User: Which surface does the nanobody cover on this Roadblock/LAMTOR2 domain-containing protein from an unclassified Rhizobacter?

Target sequence: MKSEPVARRLNDLMDQPGITGCALVDTDTGLIWLSSGQVPDDRIWEAAVSYWRLHRRQHAEFAGLGPLGAAVMYHERGVLAVLPCCSDPDILMVSLGEHRGVDWLAWQKRVREFGRFVQLHGRS

Starting nanobody: DVQLQASGGGSVQAGGSLRLSCVASQNVSDFYSLGWYRQVPGSQRERVALIFIGLTYYAGSVEGRFTISRDNAKNSIYLQMNNLKPEDSAVYYCRAVSRGVYWGQGTQVTVSS

The predicted pose of the binder on its target:
Amino acid sequence: MKSEPVARRLNDLMDQPGITGCALVDTDTGLIWLSSGQVPDDRIWEAAVSYWRLHRRQHAEFAGLGPLGAAVMYHERGVLAVLPCCSDPDILMVSLGEHRGVDWLAWQKRVREFGRFVQLHGRS
Amino acid sequence: DVQLQASGGGSVQAGGSLRLSCVASQNVSDFYSLGWYRQVPGSQRERVALIFIGLTYYAGSVEGRFTISRDNAKNSIYLQMNNLKPEDSAVYYCRAVSRGVYWGQGTQVTVSS
Repeated sequence: MKSEPVARRLNDLMDQPGITGCALVDTDTGLIWLSSGQVPDDRIWEAAVSYWRLHRRQHAEFAGLGPLGAAVMYHERGVLAVLPCCSDPDILMVSLGEHRGVDWLAWQKRVREFGRFVQLHGRS
Repeated sequence: DVQLQASGGGSVQAGGSLRLSCVASQNVSDFYSLGWYRQVPGSQRERVALIFIGLTYYAGSVEGRFTISRDNAKNSIYLQMNNLKPEDSAVYYCRAVSRGVYWGQGTQVTVSS
């Protein structure tokens, strides 16, 4: 697979305790480019991106707060995080994890570093 | 500065084929995103086909009919277009992304019924 370095790095991110699954999702189309870990239903990935697209359509209402940097949704049985990852194409990383054991702000930094890795090493 | 030169457009009857080419001024393996977009007058450019991190995407309207490829030895990106339909008529632009976003000048495809 020509995506091997990126897929390997994505799997390495899964060594983070408390993260159970993640996916790189095309913001505009909902296409799942890559995923790692296990989730009950991978339709969760595209569904999560729909929230991000809704916020983007309503950006003017929130303009005074600046750009959206993350959407972290705390559910009864898990946390779903939607984080910018790469541009061109516009890619979000959607992550599923536990309430405790994950520093969600630190996770955002790791996702940005992953996005830079994609831009540097996704060329093969 | 990266330059992309698109060619291969033309007029063809519905059901026909065309192969678009895009020659880059640097090695195409240096780009992490390579694609073809199209635009009809009065509309925004739409993504037709994309190679990203070694994986491919096709718009639903062209899937099964179009194939994106690259040839590193010729510094070229191709779009093979089969079973063309009148709605495929557009200016086709190649695009490559590395440190910046680079566009070809476009090549016209016209499909007559």

Reply: The site spans helices near both ends of the target chain, along with strands and loops. All structures here are models, and the binding outcomes drawn from them are predictions, not measurements. Numbering runs sequentially along each chain, without an antibody scheme. Mutations are always in the binder, and each step is compared with the reference, the best design so far. The starting nanobody has no reliable pose.

User: What does D30Y/I53R do, in CDR1 and CDR2?

Reply: Predicted binding is reduced. The pair removes a negative charge and adds a positive one, but neither version docks convincingly, so contacts offer no explanation. The start remains the reference.

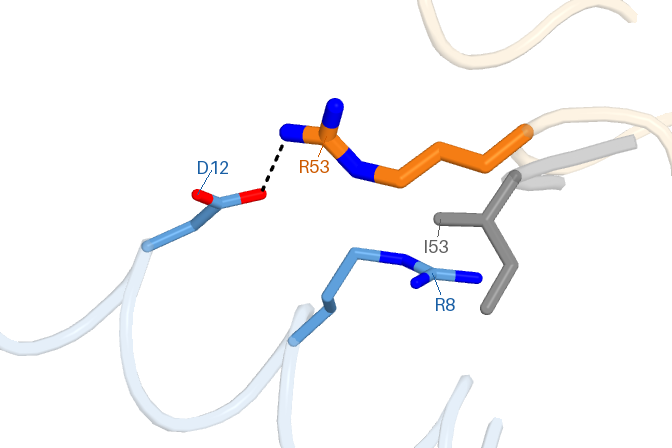
I53R near target R8 and D12, with the old binder overlaid on the new pose; old side chains are gray, new ones orange and target residues blue. The close-ups each come from a single predicted structure, whose polar contacts are dashed; the text counts only contacts that most of the models share.

User: And Y32F/Y57R, in the same loops?

Reply: This is expected to help, and becomes the reference. A defined pose appears, with binder F32 against target C86, D88, P89, V118 and Q119. Binder R57 rests on target L31 and W33 and hydrogen-bonds to the backbone of I32 and W33. Shedding a hydroxyl may suit position 32's partly nonpolar surroundings, though either mutation could be responsible.

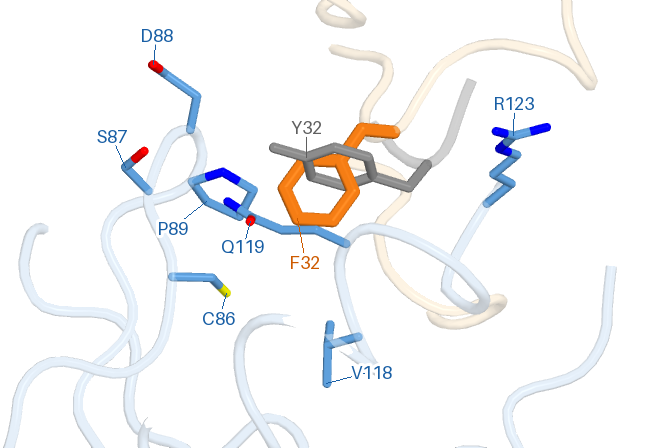
Y32F among target C86, S87, D88, P89, V118, Q119 and R123.

User: How does I51P/T56K/R95D fare?

Reply: Predicted binding is sharply reduced, and the pose becomes uncertain. Binder I51 and T56 only graze the target, but R95 in CDR3 forms a salt bridge with target D88. Aspartate would set like charges together there, and proline might also distort CDR2.

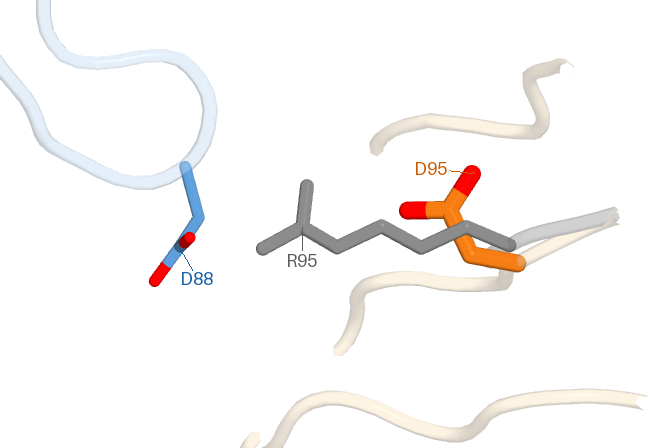
R95D beside target D88, with the variant overlaid on the earlier pose.

User: What about F31A/I53F?

Reply: It is expected to hurt badly, leaving no dependable pose. In the reference, binder F31 makes a backbone hydrogen bond with target S124, and I53 nestles against target V6, W33 and L34. A rigid ring may fit that hydrophobic patch poorly, or losing the ring at 31 may unsettle CDR1.

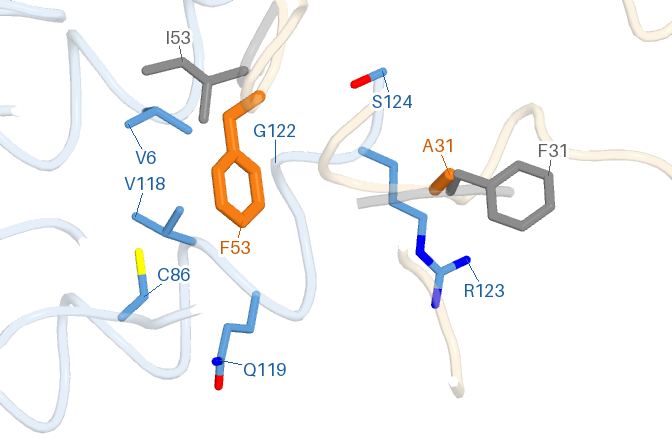
I53F and F31A overlaid on the earlier pose, with target V6, C86, V118, Q119, G122, R123 and S124.

User: What happens with S29D/I53L?

Reply: Predicted binding is improved, giving a new reference. Binder L53 keeps target V6 and L34, trades W33 for M1 and S3, and forms backbone hydrogen bonds with both. Binder F31 switches its backbone bond to target M1, and F32 gains M1 and R123, although F52 leaves target V118 and L55 leaves S3. Position 29 goes from marginal contact to nothing steady, so leucine's different branching seems the likelier cause.

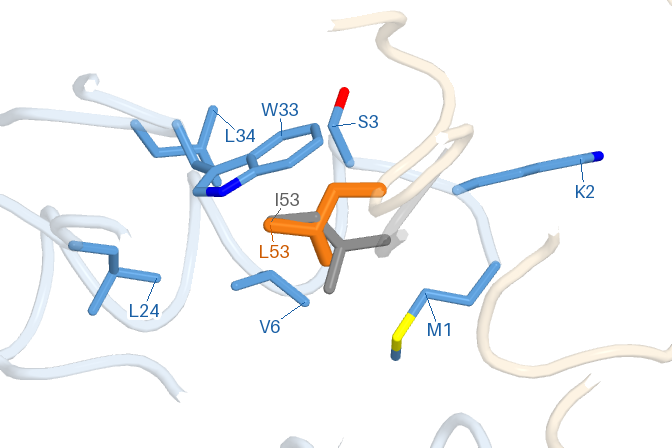
I53L with target M1, K2, S3, V6, L24, W33 and L34.

User: And L50F/L55W in CDR2?

Reply: The pair is expected to hurt greatly, and no reliable pose remains. Both leucines lie against target W33, with L50 also reaching target P89. Larger aromatic side chains may crowd this surface.

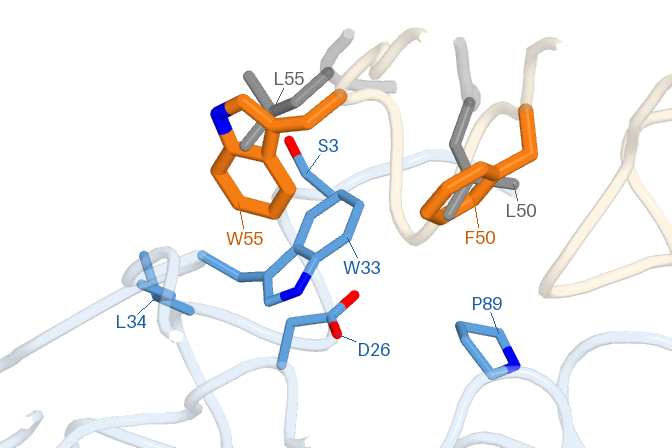
L55W and L50F near target S3, D26, W33, L34 and P89.

User: What does L53I/R57K give?

Reply: Predicted binding is much reduced. Binder K57 preserves the hydrogen bond to target I32's backbone, while I53 loses target M1 and its packing against S3. Binder F31 and F32 also let go of M1, and V97 leaves target R123, despite new contacts for F52 and L55. This largely reverses the earlier rearrangement, suggesting that leucine helps engage the target's N-terminus.

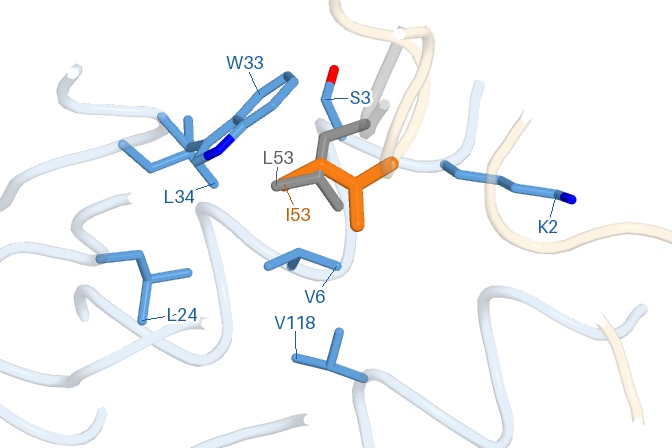
L53I with target K2, S3, V6, L24, W33, L34 and V118.

User: How about D30N/Y58L/R95A?

Reply: Predicted binding is heavily reduced, with no trustworthy pose. Binder D30 and Y58 merely brush target G122 and L31, whereas alanine at 95 removes the salt bridge to target D88. That bridge may matter even without charge repulsion, though the mutation is not isolated.

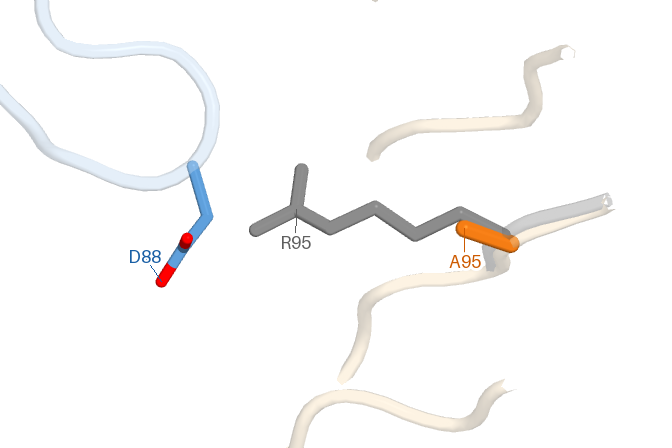
R95A beside target D88, with the variant overlaid on the earlier pose.

User: What about V97T/S98L in CDR3?

Reply: It is expected to help, and is carried forward. Threonine resembles valine in shape but has a hydroxyl, and binder T97 gains a hydrogen bond to target D88's backbone while leaving R123. Binder L98 now lies along target R123, plausibly on its aliphatic stem, and retains the backbone hydrogen bond that serine made. Binder F32 gains target P89, while L53 loses its bond to M1 and R99 leaves S124.

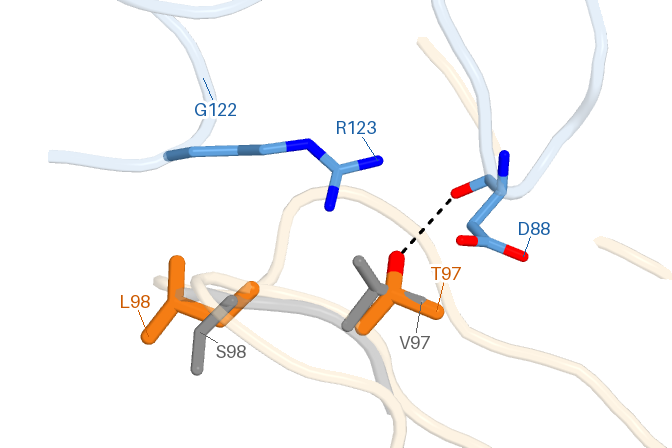
V97T and S98L beside target D88, G122 and R123.

User: And T56F/L98I?

Reply: Predicted binding is reduced. Binder I98 still hydrogen-bonds to target R123 but no longer packs against it, perhaps because isoleucine branches closer to the backbone. Binder F56 makes no lasting contact where threonine skimmed target W33.

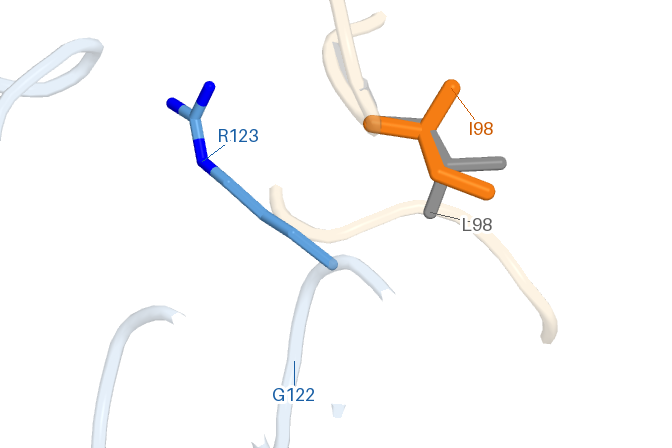
L98I beside target G122 and R123.

User: What comes of F32Y/G54A?

Reply: These mutations are expected to hurt. Binder Y32 loses target M1, C86, P89 and R123, picking up Q119 and a backbone bond with S124. Position 54's backbone bond moves from target M1 to R123, and binder T97 and L98 lose their hydrogen bonds. The binder seems to shift, perhaps to accommodate the added hydroxyl or methyl.

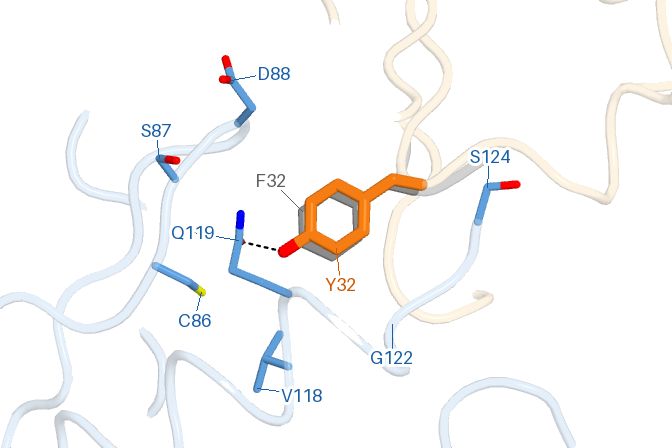
F32Y with target C86, S87, D88, V118, Q119, G122 and S124.

User: How does D29N/F31Y do in CDR1?

Reply: Predicted binding is strongly reduced. Position 31's backbone bond moves from target M1 to S124, and position 29 loses its faint touch on M1. Binder G54 also releases M1, and L98 comes off target R123. A weaker hold on the target's N-terminus may contribute.

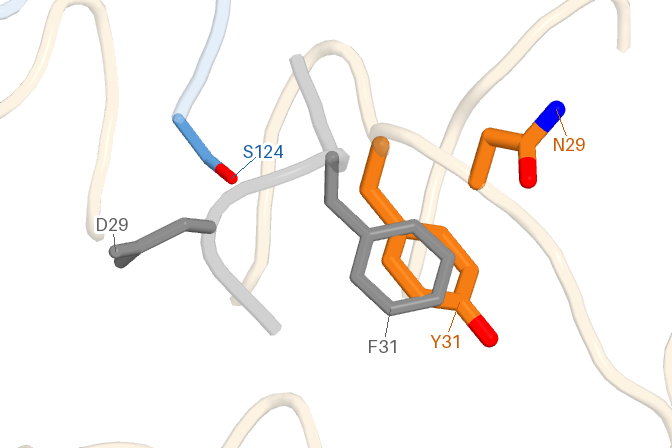
F31Y and D29N, shown with target S124.

User: And D30S/F31W?

Reply: This is expected to hurt severely. Binder W31 loses the backbone bond to target M1 and finds no stable partner. Position 30 stays peripheral, and binder F32 gains target Q119. Phenylalanine at 31 may help shape the loop, but these contacts do not explain so large a drop.

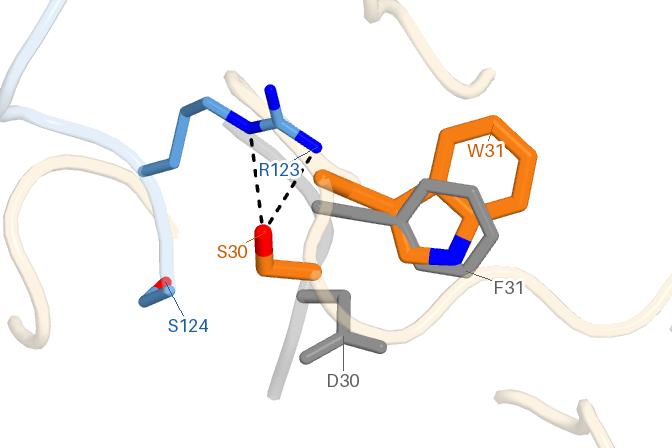
F31W and D30S near target R123 and S124.

User: What does S33T/T56I/R57A do?

Reply: Predicted binding is improved, and this becomes the reference. In CDR1, T33 exchanges serine's hydrogen bond to target D88's backbone for packing on P89. In CDR2, I56 lightly touches target L31 and W33, and A57 keeps W33 but gives up L31 and the bond to I32. Binder F32 trades target C86 and D88 for Q119, and G54 loses its bond to M1. Nonpolar packing may compensate, but the contacts do not clearly explain the gain. Arginine at 57 appears dispensable here.

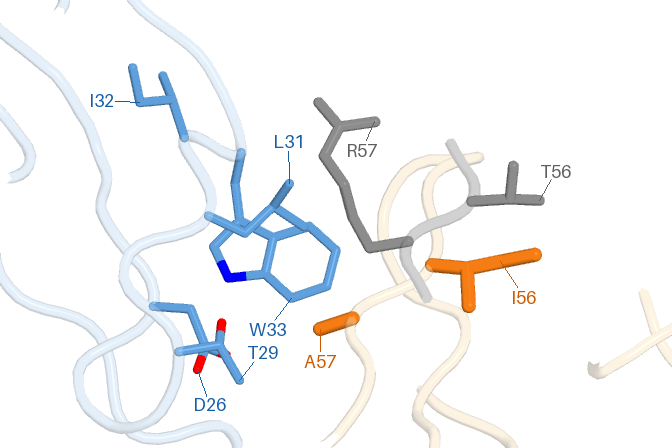
R57A and T56I with target D26, T29, L31, I32 and W33.

User: What about L53M/L98Y?

Reply: Predicted binding is greatly reduced. Binder M53 holds target S3 and V6 but swaps M1 and L34 for W33. Binder Y98 only grazes target G122 where leucine packed on R123, and F32 loses R123 too. Neither replacement seems to reproduce leucine's fit.

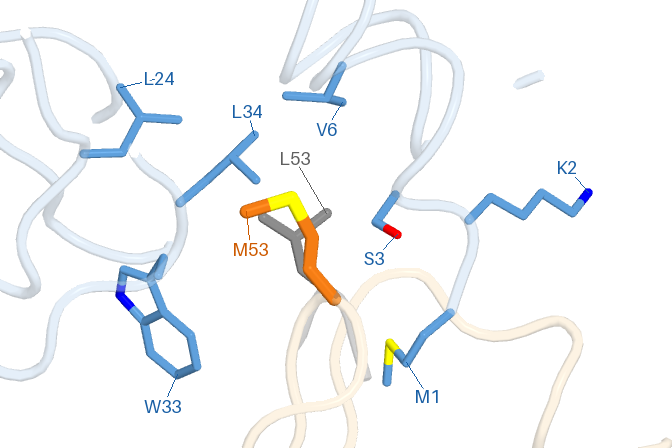
L53M with target M1, K2, S3, V6, L24, W33 and L34.

User: And L53W/T97Y?

Reply: The pair is expected to hurt a great deal, and the model finds no convincing pose. Tryptophan may be too bulky for leucine's place among target M1, S3, V6 and L34. Binder T97 now only lightly touches target D88 and R123, but tyrosine could crowd that spot too.

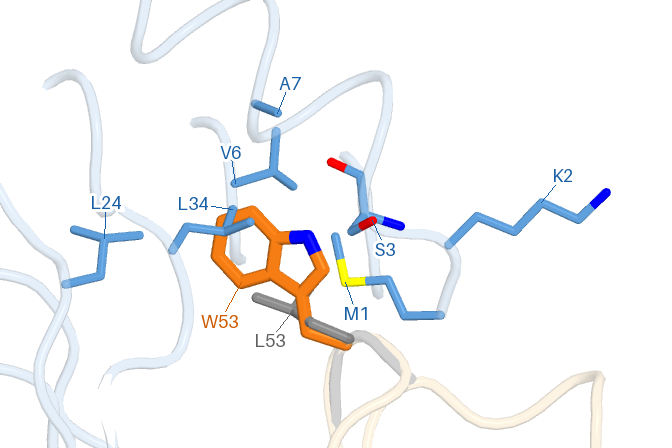
L53W overlaid on the earlier pose, with target M1, K2, S3, V6, A7, L24 and L34.

User: Which design is best overall?

Reply: The one carrying S29D/Y32F/S33T/I53L/T56I/Y57A/V97T/S98L. Its predicted binding is far better than the start's, and its interface is modeled with confidence.

Final nanobody: DVQLQASGGGSVQAGGSLRLSCVASQNVDDFFTLGWYRQVPGSQRERVALIFLGLIAYAGSVEGRFTISRDNAKNSIYLQMNNLKPEDSAVYYCRATLRGVYWGQGTQVTVSS

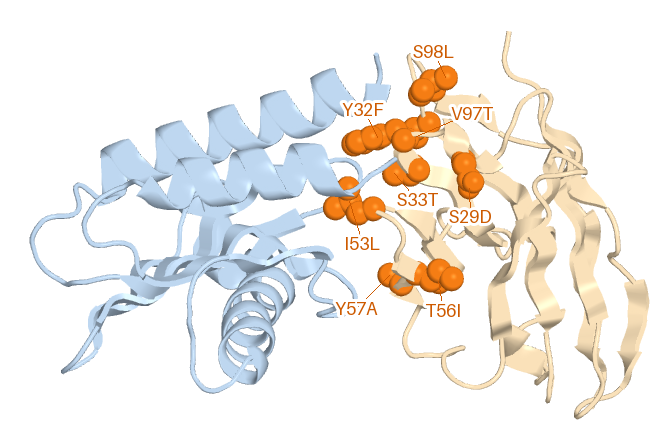
The whole final complex, with the target pale blue, the binder pale orange and side chains that differ from the start as orange spheres.

User: So what does this target want from a binder?

Reply: The predictions favor closely fitted hydrophobic side chains supported by salt bridges. Binder F32 spans target M1, P89, V118, Q119, G122 and R123, while F31's backbone bonds to M1. Binder L53 fits against target M1, S3, V6 and L34. Binder L50, F52, L55 and A57 cover target W33, and T33 joins L50 and F52 on P89. Binder L98 lies on target R123. Two binder arginines meet target acids: R95 pairs with D88, and framework R47, never varied, with D26.

Since mutations always come in groups, individual preferences are inferences. The predictions favor keeping phenylalanine at binder positions 31 and 32, leucine at 53 and 98, and arginine at 95. They argue against aromatics at 50, 53, 55, 97 and 98, tyrosine at 31 or 32, and isoleucine or methionine in place of L53.